Designing a minibinder against a DnaJ domain-containing protein from Nostocales

Target sequence, which may be one domain of the protein: MQTGKCLYIFSGQGEAVLSVAISPDGKQVISGTIDRKISSWELETKKYHRTFSYLTSPYSHNGFINALVYSPNGNIIASASGDKTIRIWQSSTGTIKRTLNGHTDAVLAIAISSDSTILVSGSADKTIKLWNFQTGALLATISGFSPLVFSLDGTMLISGDQDGTIKIWQLESRDNLPLTGEWWEILGVEPKTHPKDVKLAYLRLAKLYHPDINSSVIAKTAMQAVNQAYQKFQQQLKTHKTHN

Starting binder, 75 residues: MLRLVATLRPRRVRVGDADVRLAEFRELGIALVRQDGRVTLLVIERDPDFERRVRRAIRTRDFAGFRVAEVPAAR

Predicted complex (target, then binder):
Amino acid sequence: MQTGKCLYIFSGQGEAVLSVAISPDGKQVISGTIDRKISSWELETKKYHRTFSYLTSPYSHNGFINALVYSPNGNIIASASGDKTIRIWQSSTGTIKRTLNGHTDAVLAIAISSDSTILVSGSADKTIKLWNFQTGALLATISGFSPLVFSLDGTMLISGDQDGTIKIWQLESRDNLPLTGEWWEILGVEPKTHPKDVKLAYLRLAKLYHPDINSSVIAKTAMQAVNQAYQKFQQQLKTHKTHN
Amino acid sequence: MLRLVATLRPRRVRVGDADVRLAEFRELGIALVRQDGRVTLLVIERDPDFERRVRRAIRTRDFAGFRVAEVPAAR
Repeated sequence: MQTGKCLYIFSGQGEAVLSVAISPDGKQVISGTIDRKISSWELETKKYHRTFSYLTSPYSHNGFINALVYSPNGNIIASASGDKTIRIWQSSTGTIKRTLNGHTDAVLAIAISSDSTILVSGSADKTIKLWNFQTGALLATISGFSPLVFSLDGTMLISGDQDGTIKIWQLESRDNLPLTGEWWEILGVEPKTHPKDVKLAYLRLAKLYHPDINSSVIAKTAMQAVNQAYQKFQQQLKTHKTHN
Repeated sequence: MLRLVATLRPRRVRVGDADVRLAEFRELGIALVRQDGRVTLLVIERDPDFERRVRRAIRTRDFAGFRVAEVPAAR
């Protein structure tokens, strides 16, 4: 299913809109501005709906609103700011639920997984951070850049680097094996591993990437690499038996 | 939690009057464009016209049909 985020930037004598998001039901849009405010609008009438502010402050953040997203069910909004924080808001009331601290420079990008379990953020501090969306707990930090999006099946994170490079990240199982290289590296074994154990390693990986269980596009590529690696092992084994 | 599984480097491409830096991965329906001081990530899965649609989107700045994430480019 396709989704879109329309980014609108005002130019002129007033505030610039740095980020927008459309509600999942298509009826509302939220905007975040250079002057630190988040507002919602009814799309059909273009009428102002509400402001998202912290306590008695007229502002949503103490810095630019660089990115906005709705949660998949529309009940929650997340905002990323030049004040180095992420804020989580209740969409229906405009009240803050929590502030996520941890980035050491402006937060530039955010995304929420389709199952609403992970929020990911990218910052000028040159890190990507993963957060438990429900609790706000920091789960992981890696080196990386923005922009960010999850794959539709939720198994991959896609990030852009500032030079235009695409990086594709697997949300991991416990196996951290390469897709290219020697057959033993791909299968996660040593070159001298007993053939029975090589077969067991192959079968484990084939189950992990089997299309009935894992339908992601990267799983298809991984399955091809794993099959080719095992075929190369079998060819090598056959050659040794023939010569002995 | 996150394992890097692919890196796709950009190339210089002319689209209409614009020279852009573009990286594409057709099998996943992913493109990244560095254009106009911004870095834009475009996603549309399983589209046989992927490359044509990406180039049209770059030329027109109309990203309808794509999932989009965009940030300012670093200096």

The site is a largely hydrophobic surface of strands and loops. The binder's first strand pairs, backbone to backbone, with the target strand running from Ile166 to Glu172, while its later strands lie over the area around target Pro147 and Ile158. Below, residues numbered above 100 belong to the target and the rest to the binder. All structures and effects on binding are computed, not measured. Each variant is made from the best design so far and compared with it.

What happens with Ala6Val in the binder's first strand and Leu32Met in its fourth?

Result: Computed binding is about the same, and the starting design is kept. Val6 retains alanine's backbone hydrogen bond and packing with target Ile168. Met32 still lies against Gly160, Gly164 and Ile166, though it loses Pro147. Both side chains remain nonpolar, which may be why the pair is tolerated.

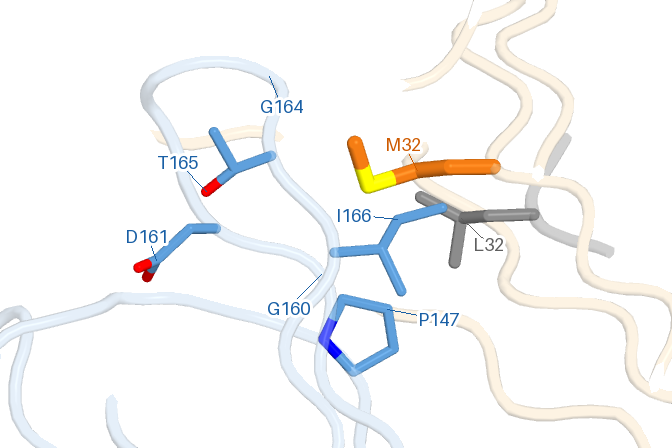
Leu32Met near target Pro147, Gly160, Gly164 and Ile166, with the old side chain gray, the new one orange and target residues blue. Dashes in these pictures mark polar contacts in a single prediction; the discussion ignores those that don't recur across predictions.

How does the binder fare with Ile30Arg and Val39Leu, in the fourth and fifth strands?

Result: Predicted affinity decreases sharply. The variant cannot be placed reliably on the target, so its contacts are unknown. Ile30 normally rests on target Ile158 and Ile166, and Val39 on Pro147 and Gln162. A charged arginine against two isoleucines is the likelier problem, though the larger Leu39 may contribute.

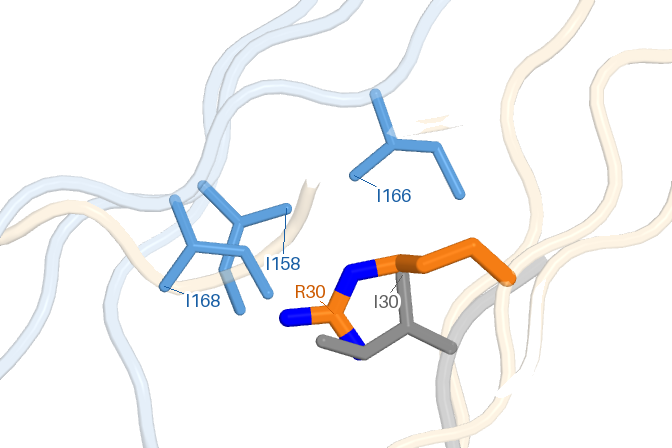
Ile30Arg, with the variant laid onto the earlier design's pose, beside target Ile158, Ile166 and Ile168.

What do Ala6Gly, Arg34Leu and Ala74Arg do together?

Result: This is a far poorer predicted binder, again without a trustworthy binding position. Glycine removes the methyl group that meets target Ile168 and may loosen the paired strand. Leucine cannot make Arg34's side-chain hydrogen bond to the backbone of Gln162, and arginine adds bulk where Ala74 touches that same residue. Any of these could be responsible.

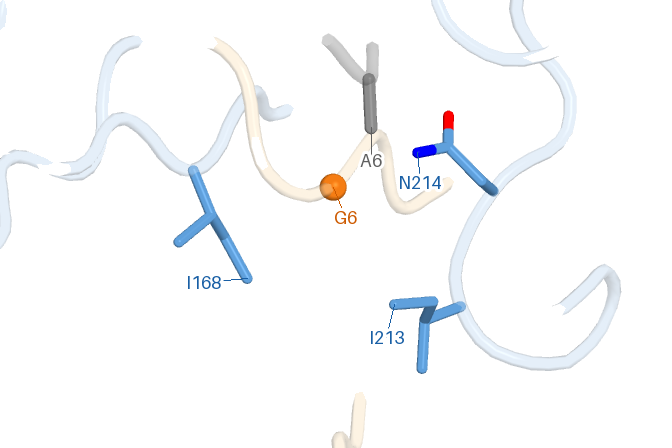
Ala6Gly with target Ile168, Ile213 and Asn214.

What about Leu4Tyr and Val5Tyr in the first strand, with Phe25Met in the third?

Result: The score is essentially unchanged, and the starting design stays. Tyr4 only grazes the target, giving up leucine's packing on Lys167 and Trp169. Tyr5 keeps the backbone bond to Ile168 and extends to Met156 and Trp169, while Met25 adds Met156 to phenylalanine's contact with Ile168. Gains and losses may cancel.

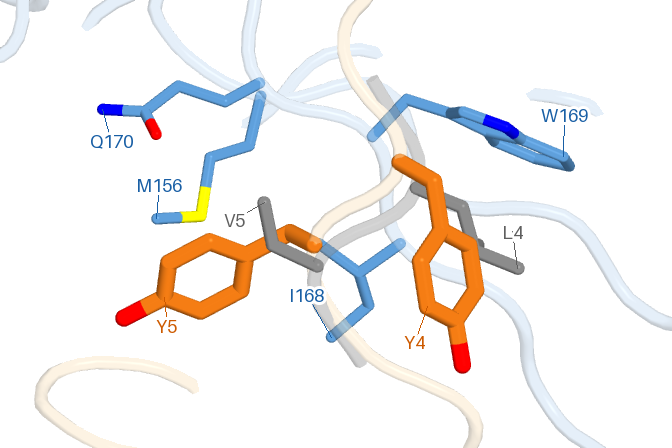
Val5Tyr and Leu4Tyr, with the old binder laid onto the new pose, near target Met156, Ile168, Trp169 and Gln170.

Where do Asp19Glu in the third strand and Ala69Ser in the sixth lead?

Result: Computed binding goes up, and this becomes the best design so far. Ala69 hardly reaches target Pro147 and Leu148, whereas Ser69 sits against both and hydrogen-bonds to the Leu148 backbone. A small hydroxyl-bearing side chain can satisfy an exposed backbone group without crowding it. Position 19 has no lasting target contact in either form, so serine is the more plausible cause, although it is not tested alone.

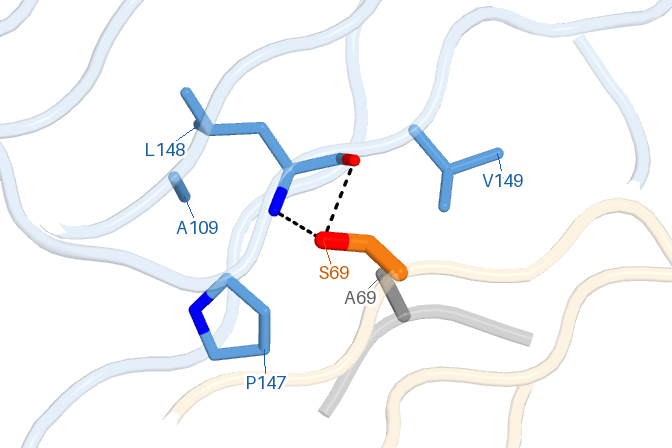
Ala69Ser with target Ala109, Pro147, Leu148 and Val149.

With Glu19 and Ser69 carried forward, what is the effect of Leu2Gln, Leu8Ile and Phe66Val?

Result: The variant is far inferior by the score. Leu2 nestles among target Ile142, Leu157, Trp169 and Leu171, but polar Gln2 touches only Leu130 and Leu171. Ile8 keeps the backbone bond to Ile166 yet loses leucine's packing on Ile166 and Ile168. Loop position 66 stays off the interface. Lost hydrophobic contact along the first strand probably accounts for the drop.

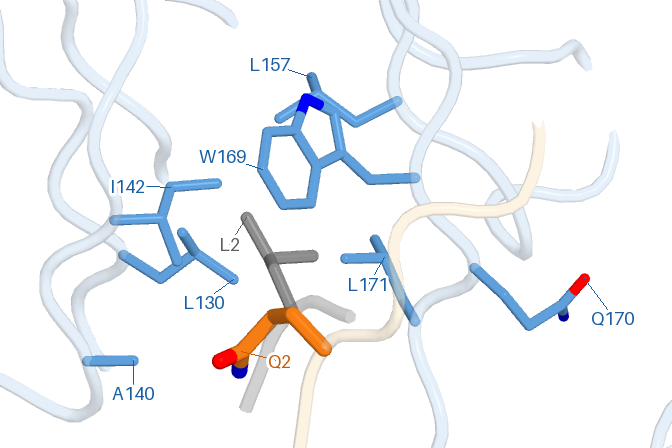
Leu2Gln among target Leu130, Ile142, Leu157, Trp169 and Leu171.

And if Leu2Gln comes with Leu41Gly and Phe66Tyr?

Result: Computed binding goes down steeply, and no dependable arrangement of the complex emerges. Besides the change at position 2, glycine strips away a fifth-strand side chain that covers target Pro147, Leu148, Val149, Ile158 and Ser159. Phe66 has no stable contact to lose. Weakening separate hydrophobic anchors at once is a likely explanation.

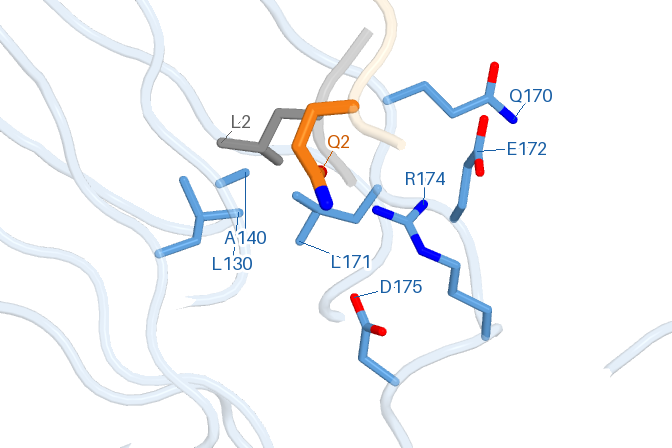
Leu2Gln with target Leu130, Gln170, Leu171 and Glu172.

How do Leu2Asp and the sixth-strand substitution Pro72Val compare with the best design so far?

Result: There is a large decrease in predicted affinity. Asp2 hydrogen-bonds to the backbone of target Glu172, but of leucine's hydrophobic partners it keeps only Leu171. Binder Met1 also loses its backbone bond to Glu172. Neither residue at position 72 steadily touches the target, which suggests that the new bond is poor compensation for putting a charge at this greasy patch.

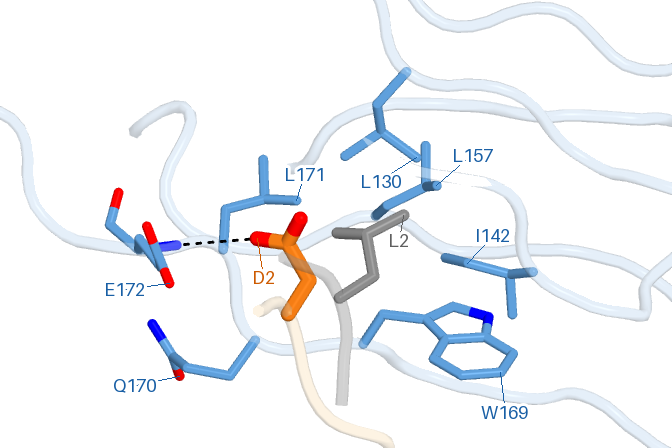
Leu2Asp near target Ile142, Leu157, Trp169, Leu171 and Glu172.

What comes of combining Ala6Val with Phe25Met?

Result: The combination is a poorer predicted binder. Val6 preserves the contacts with target Ile168, but Met25 only brushes that residue, whereas Phe25 in the best design so far packs on both it and Met156. Binder Val5 loses its packing on Ile168, and Arg3 its salt bridge to Glu172. Each substitution has appeared in a neutral variant, so their effects seem to depend on the surrounding sequence.

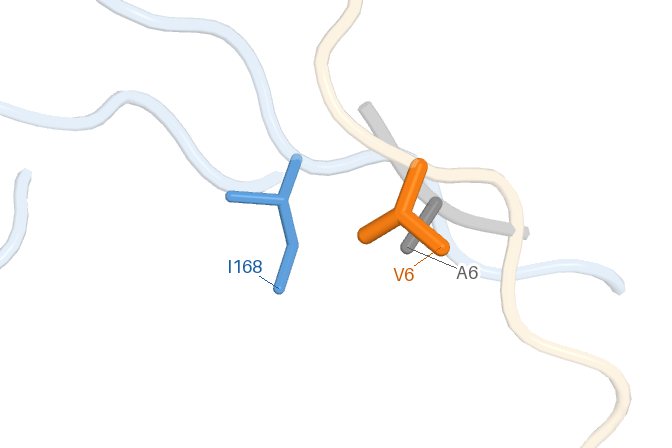
Ala6Val beside target Ile168.

What follows from Leu4Met, Pro10Gln and Leu32Asp?

Result: Computed binding goes down by a wide margin. Met4 keeps leucine's contacts with target Lys167 and Trp169. In the loop, Gln10 still meets Ile166 and gains a hydrogen bond to the Gly164 backbone. Asp32, however, loses leucine's hold on Pro147, Gly160 and Ile166 and barely reaches the target. Since methionine is tolerated there, the short, charged side chain is the main suspect, though losing the rigid proline could also matter.

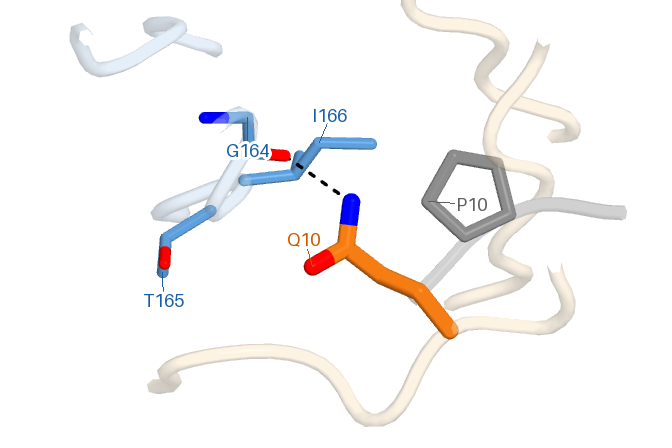
Pro10Gln with target Gly164, Thr165 and Ile166.

What is the outcome of Gly29Ala in the fourth strand, Ile58Val in the helix and Ala64Ser in a loop?

Result: The variant is superior by the score and becomes the best design so far, with all three substitutions carried forward. None of these positions makes steady contact with the target before or after, so the contacts do not explain the gain. One possibility is that alanine, being less flexible than glycine, steadies the strand that carries binder Leu28, Ile30 and Leu32.

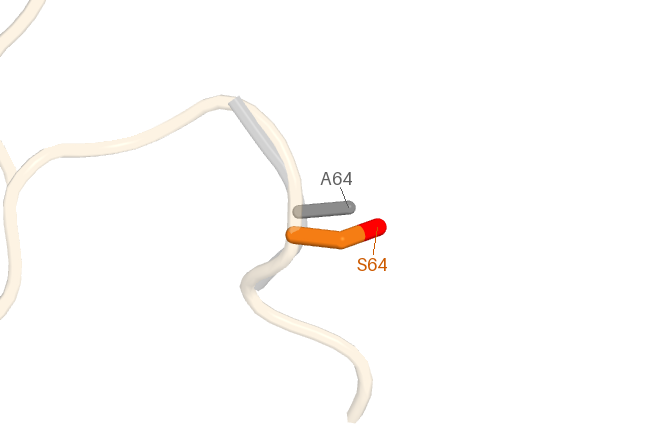
Ala64Ser, with the old binder laid onto the new pose and no target residue close enough to be drawn.

How does that design respond to Val5Ile and Ser69Leu?

Result: Predicted affinity decreases greatly. Ile5 keeps valine's contacts with target Ile168 and adds Trp169 and Gln170. Leu69 still packs on Pro147 and Leu148 and reaches Ala109, but the hydrogen bond to the Leu148 backbone is gone. Position 5 has accepted tyrosine in a neutral variant, so the loss of serine is the likelier cause. Extra packing alone does not ensure a better prediction.

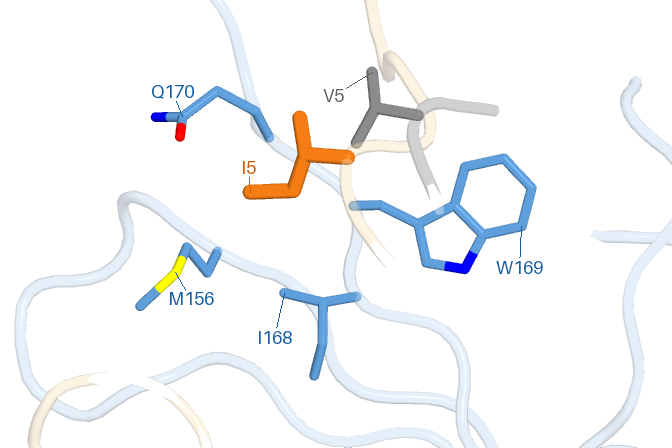
Val5Ile with target Met156, Ile168, Trp169 and Gln170.

What do Arg21Ser and Phe25Arg in the third strand do alongside Ala74Ser?

Result: Computed binding goes down. Ser21 scarcely touches target Gly164, which the longer arginine rests on. Arg25 keeps Ile168 but loses Met156, and binder Leu8 and Leu28 lose packing on Ile168 and Met156 respectively. Ser74 trades packing on Gln162 for a hydrogen bond to it. Replacing an aromatic ring with a charge may unsettle the hydrophobic cluster around position 25.

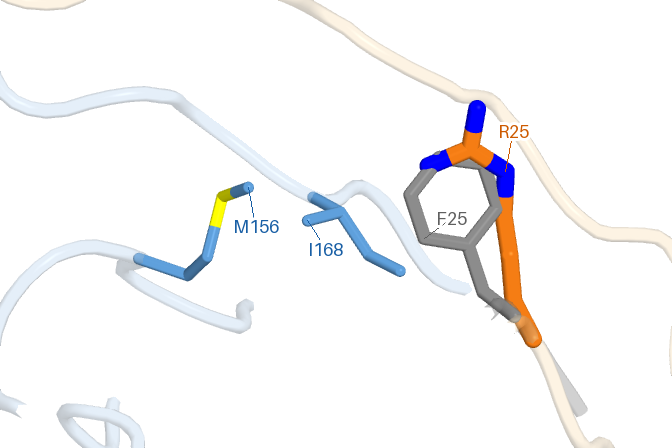
Phe25Arg beside target Met156 and Ile168.

What happens with Leu2Phe, Arg3Gln and Leu32Phe?

Result: This makes a poorer predicted binder. Phe2 keeps most of leucine's partners, exchanging target Ile142 for Phe150. Gln3 retains the backbone bond to Gln170, but a neutral hydrogen bond replaces the salt bridge to Glu172. Phe32 gains Asp161 while losing Pro147 and Ile166. The missing charge pair or the fit of either ring could underlie the decline.

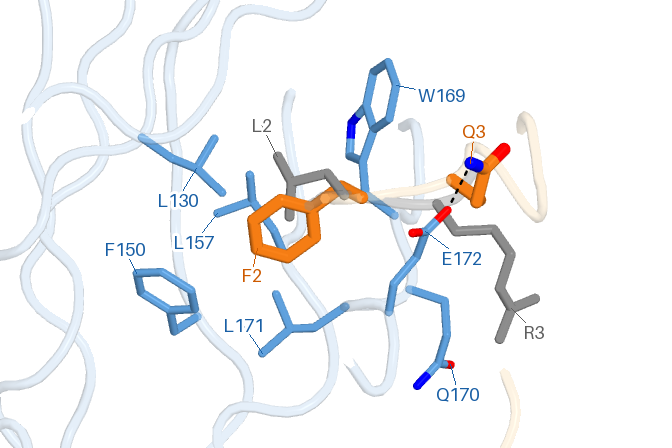
Leu2Phe and Arg3Gln near target Leu130, Phe150, Leu157, Trp169, Leu171 and Glu172.

How about Leu8Val in the first strand and Arg38Asn in the fifth?

Result: The variant is inferior by the score. Val8 keeps the backbone bond to target Ile166 but no longer packs on Ile166 or Ile168, and position 38 has no consistent target contact either way. Isoleucine loses the same packing, suggesting that side chains branching close to the backbone lack the reach or shape needed at position 8.

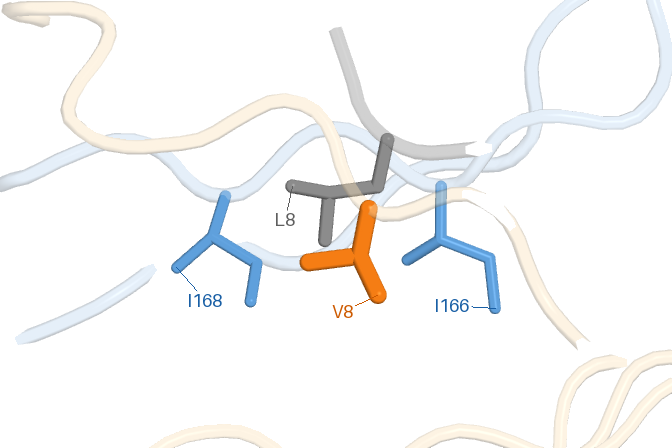
Leu8Val with target Ile166 and Ile168.

What is the effect of Met1Arg, Leu4Pro and Ala74Pro?

Result: Predicted affinity decreases. Arg1 keeps methionine's backbone bond to target Glu172 without adding a salt bridge. Pro4 holds on to Trp169 but loses Lys167, while Pro74 keeps Gln162 and adds Phe145. Proline lacks a backbone NH and fits strands poorly, so it may distort the first strand, where Ala6 also loses its packing on Ile168.

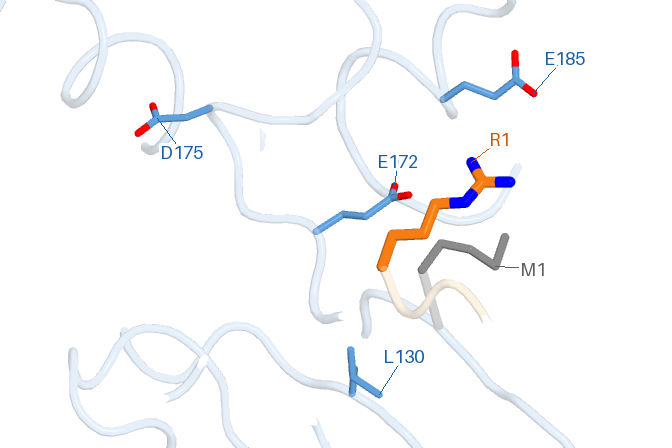
Met1Arg with target Leu130, Glu172, Asp175 and Glu185.

The best design overall carries Asp19Glu, Gly29Ala, Ile58Val, Ala64Ser and Ala69Ser. It is a far better predicted binder than the start, and its interface is modelled with confidence.

Final sequence: MLRLVATLRPRRVRVGDAEVRLAEFRELAIALVRQDGRVTLLVIERDPDFERRVRRAVRTRDFSGFRVSEVPAAR

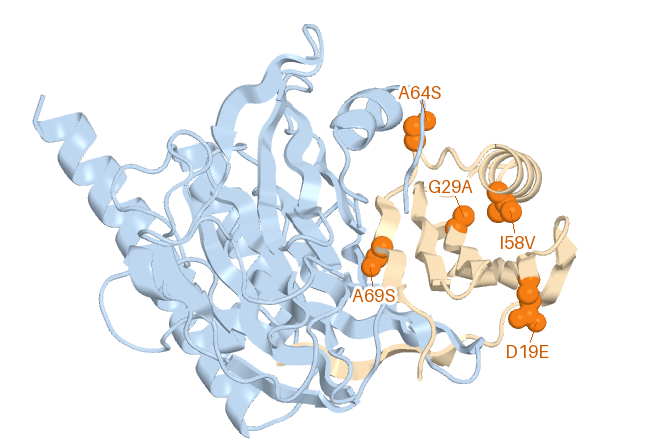
The final complex, with the target pale blue, the binder pale orange and the side chains that differ from the start as orange spheres.

What does this target want from a binder? Because every variant combines substitutions, preferences at single positions are inferences. The predictions favor a regular first strand whose positions 1, 3, 5, 6 and 8 hydrogen-bond to the target backbone from Ile166 to Glu172. Along it, they favor leucine at position 2 for the patch around Leu157, Trp169 and Leu171, arginine at 3 opposite Glu172, and leucine at 8 against Ile166 and Ile168. Positions 4 to 6 allow some variation.

Across the other strands, the predictions favor hydrophobic side chains, with Phe25 over target Met156 and Ile168, and Ile30, Leu32 and Leu41 covering Pro147, Ile158 and Ile166. Position 69 appears best served by a small serine that bonds to the Leu148 backbone. The predictions argue against polar or charged residues at 2, charges at 25, 30 and 32, valine or isoleucine at 8, leucine at 69, and glycine or proline in place of the contacting strand residues.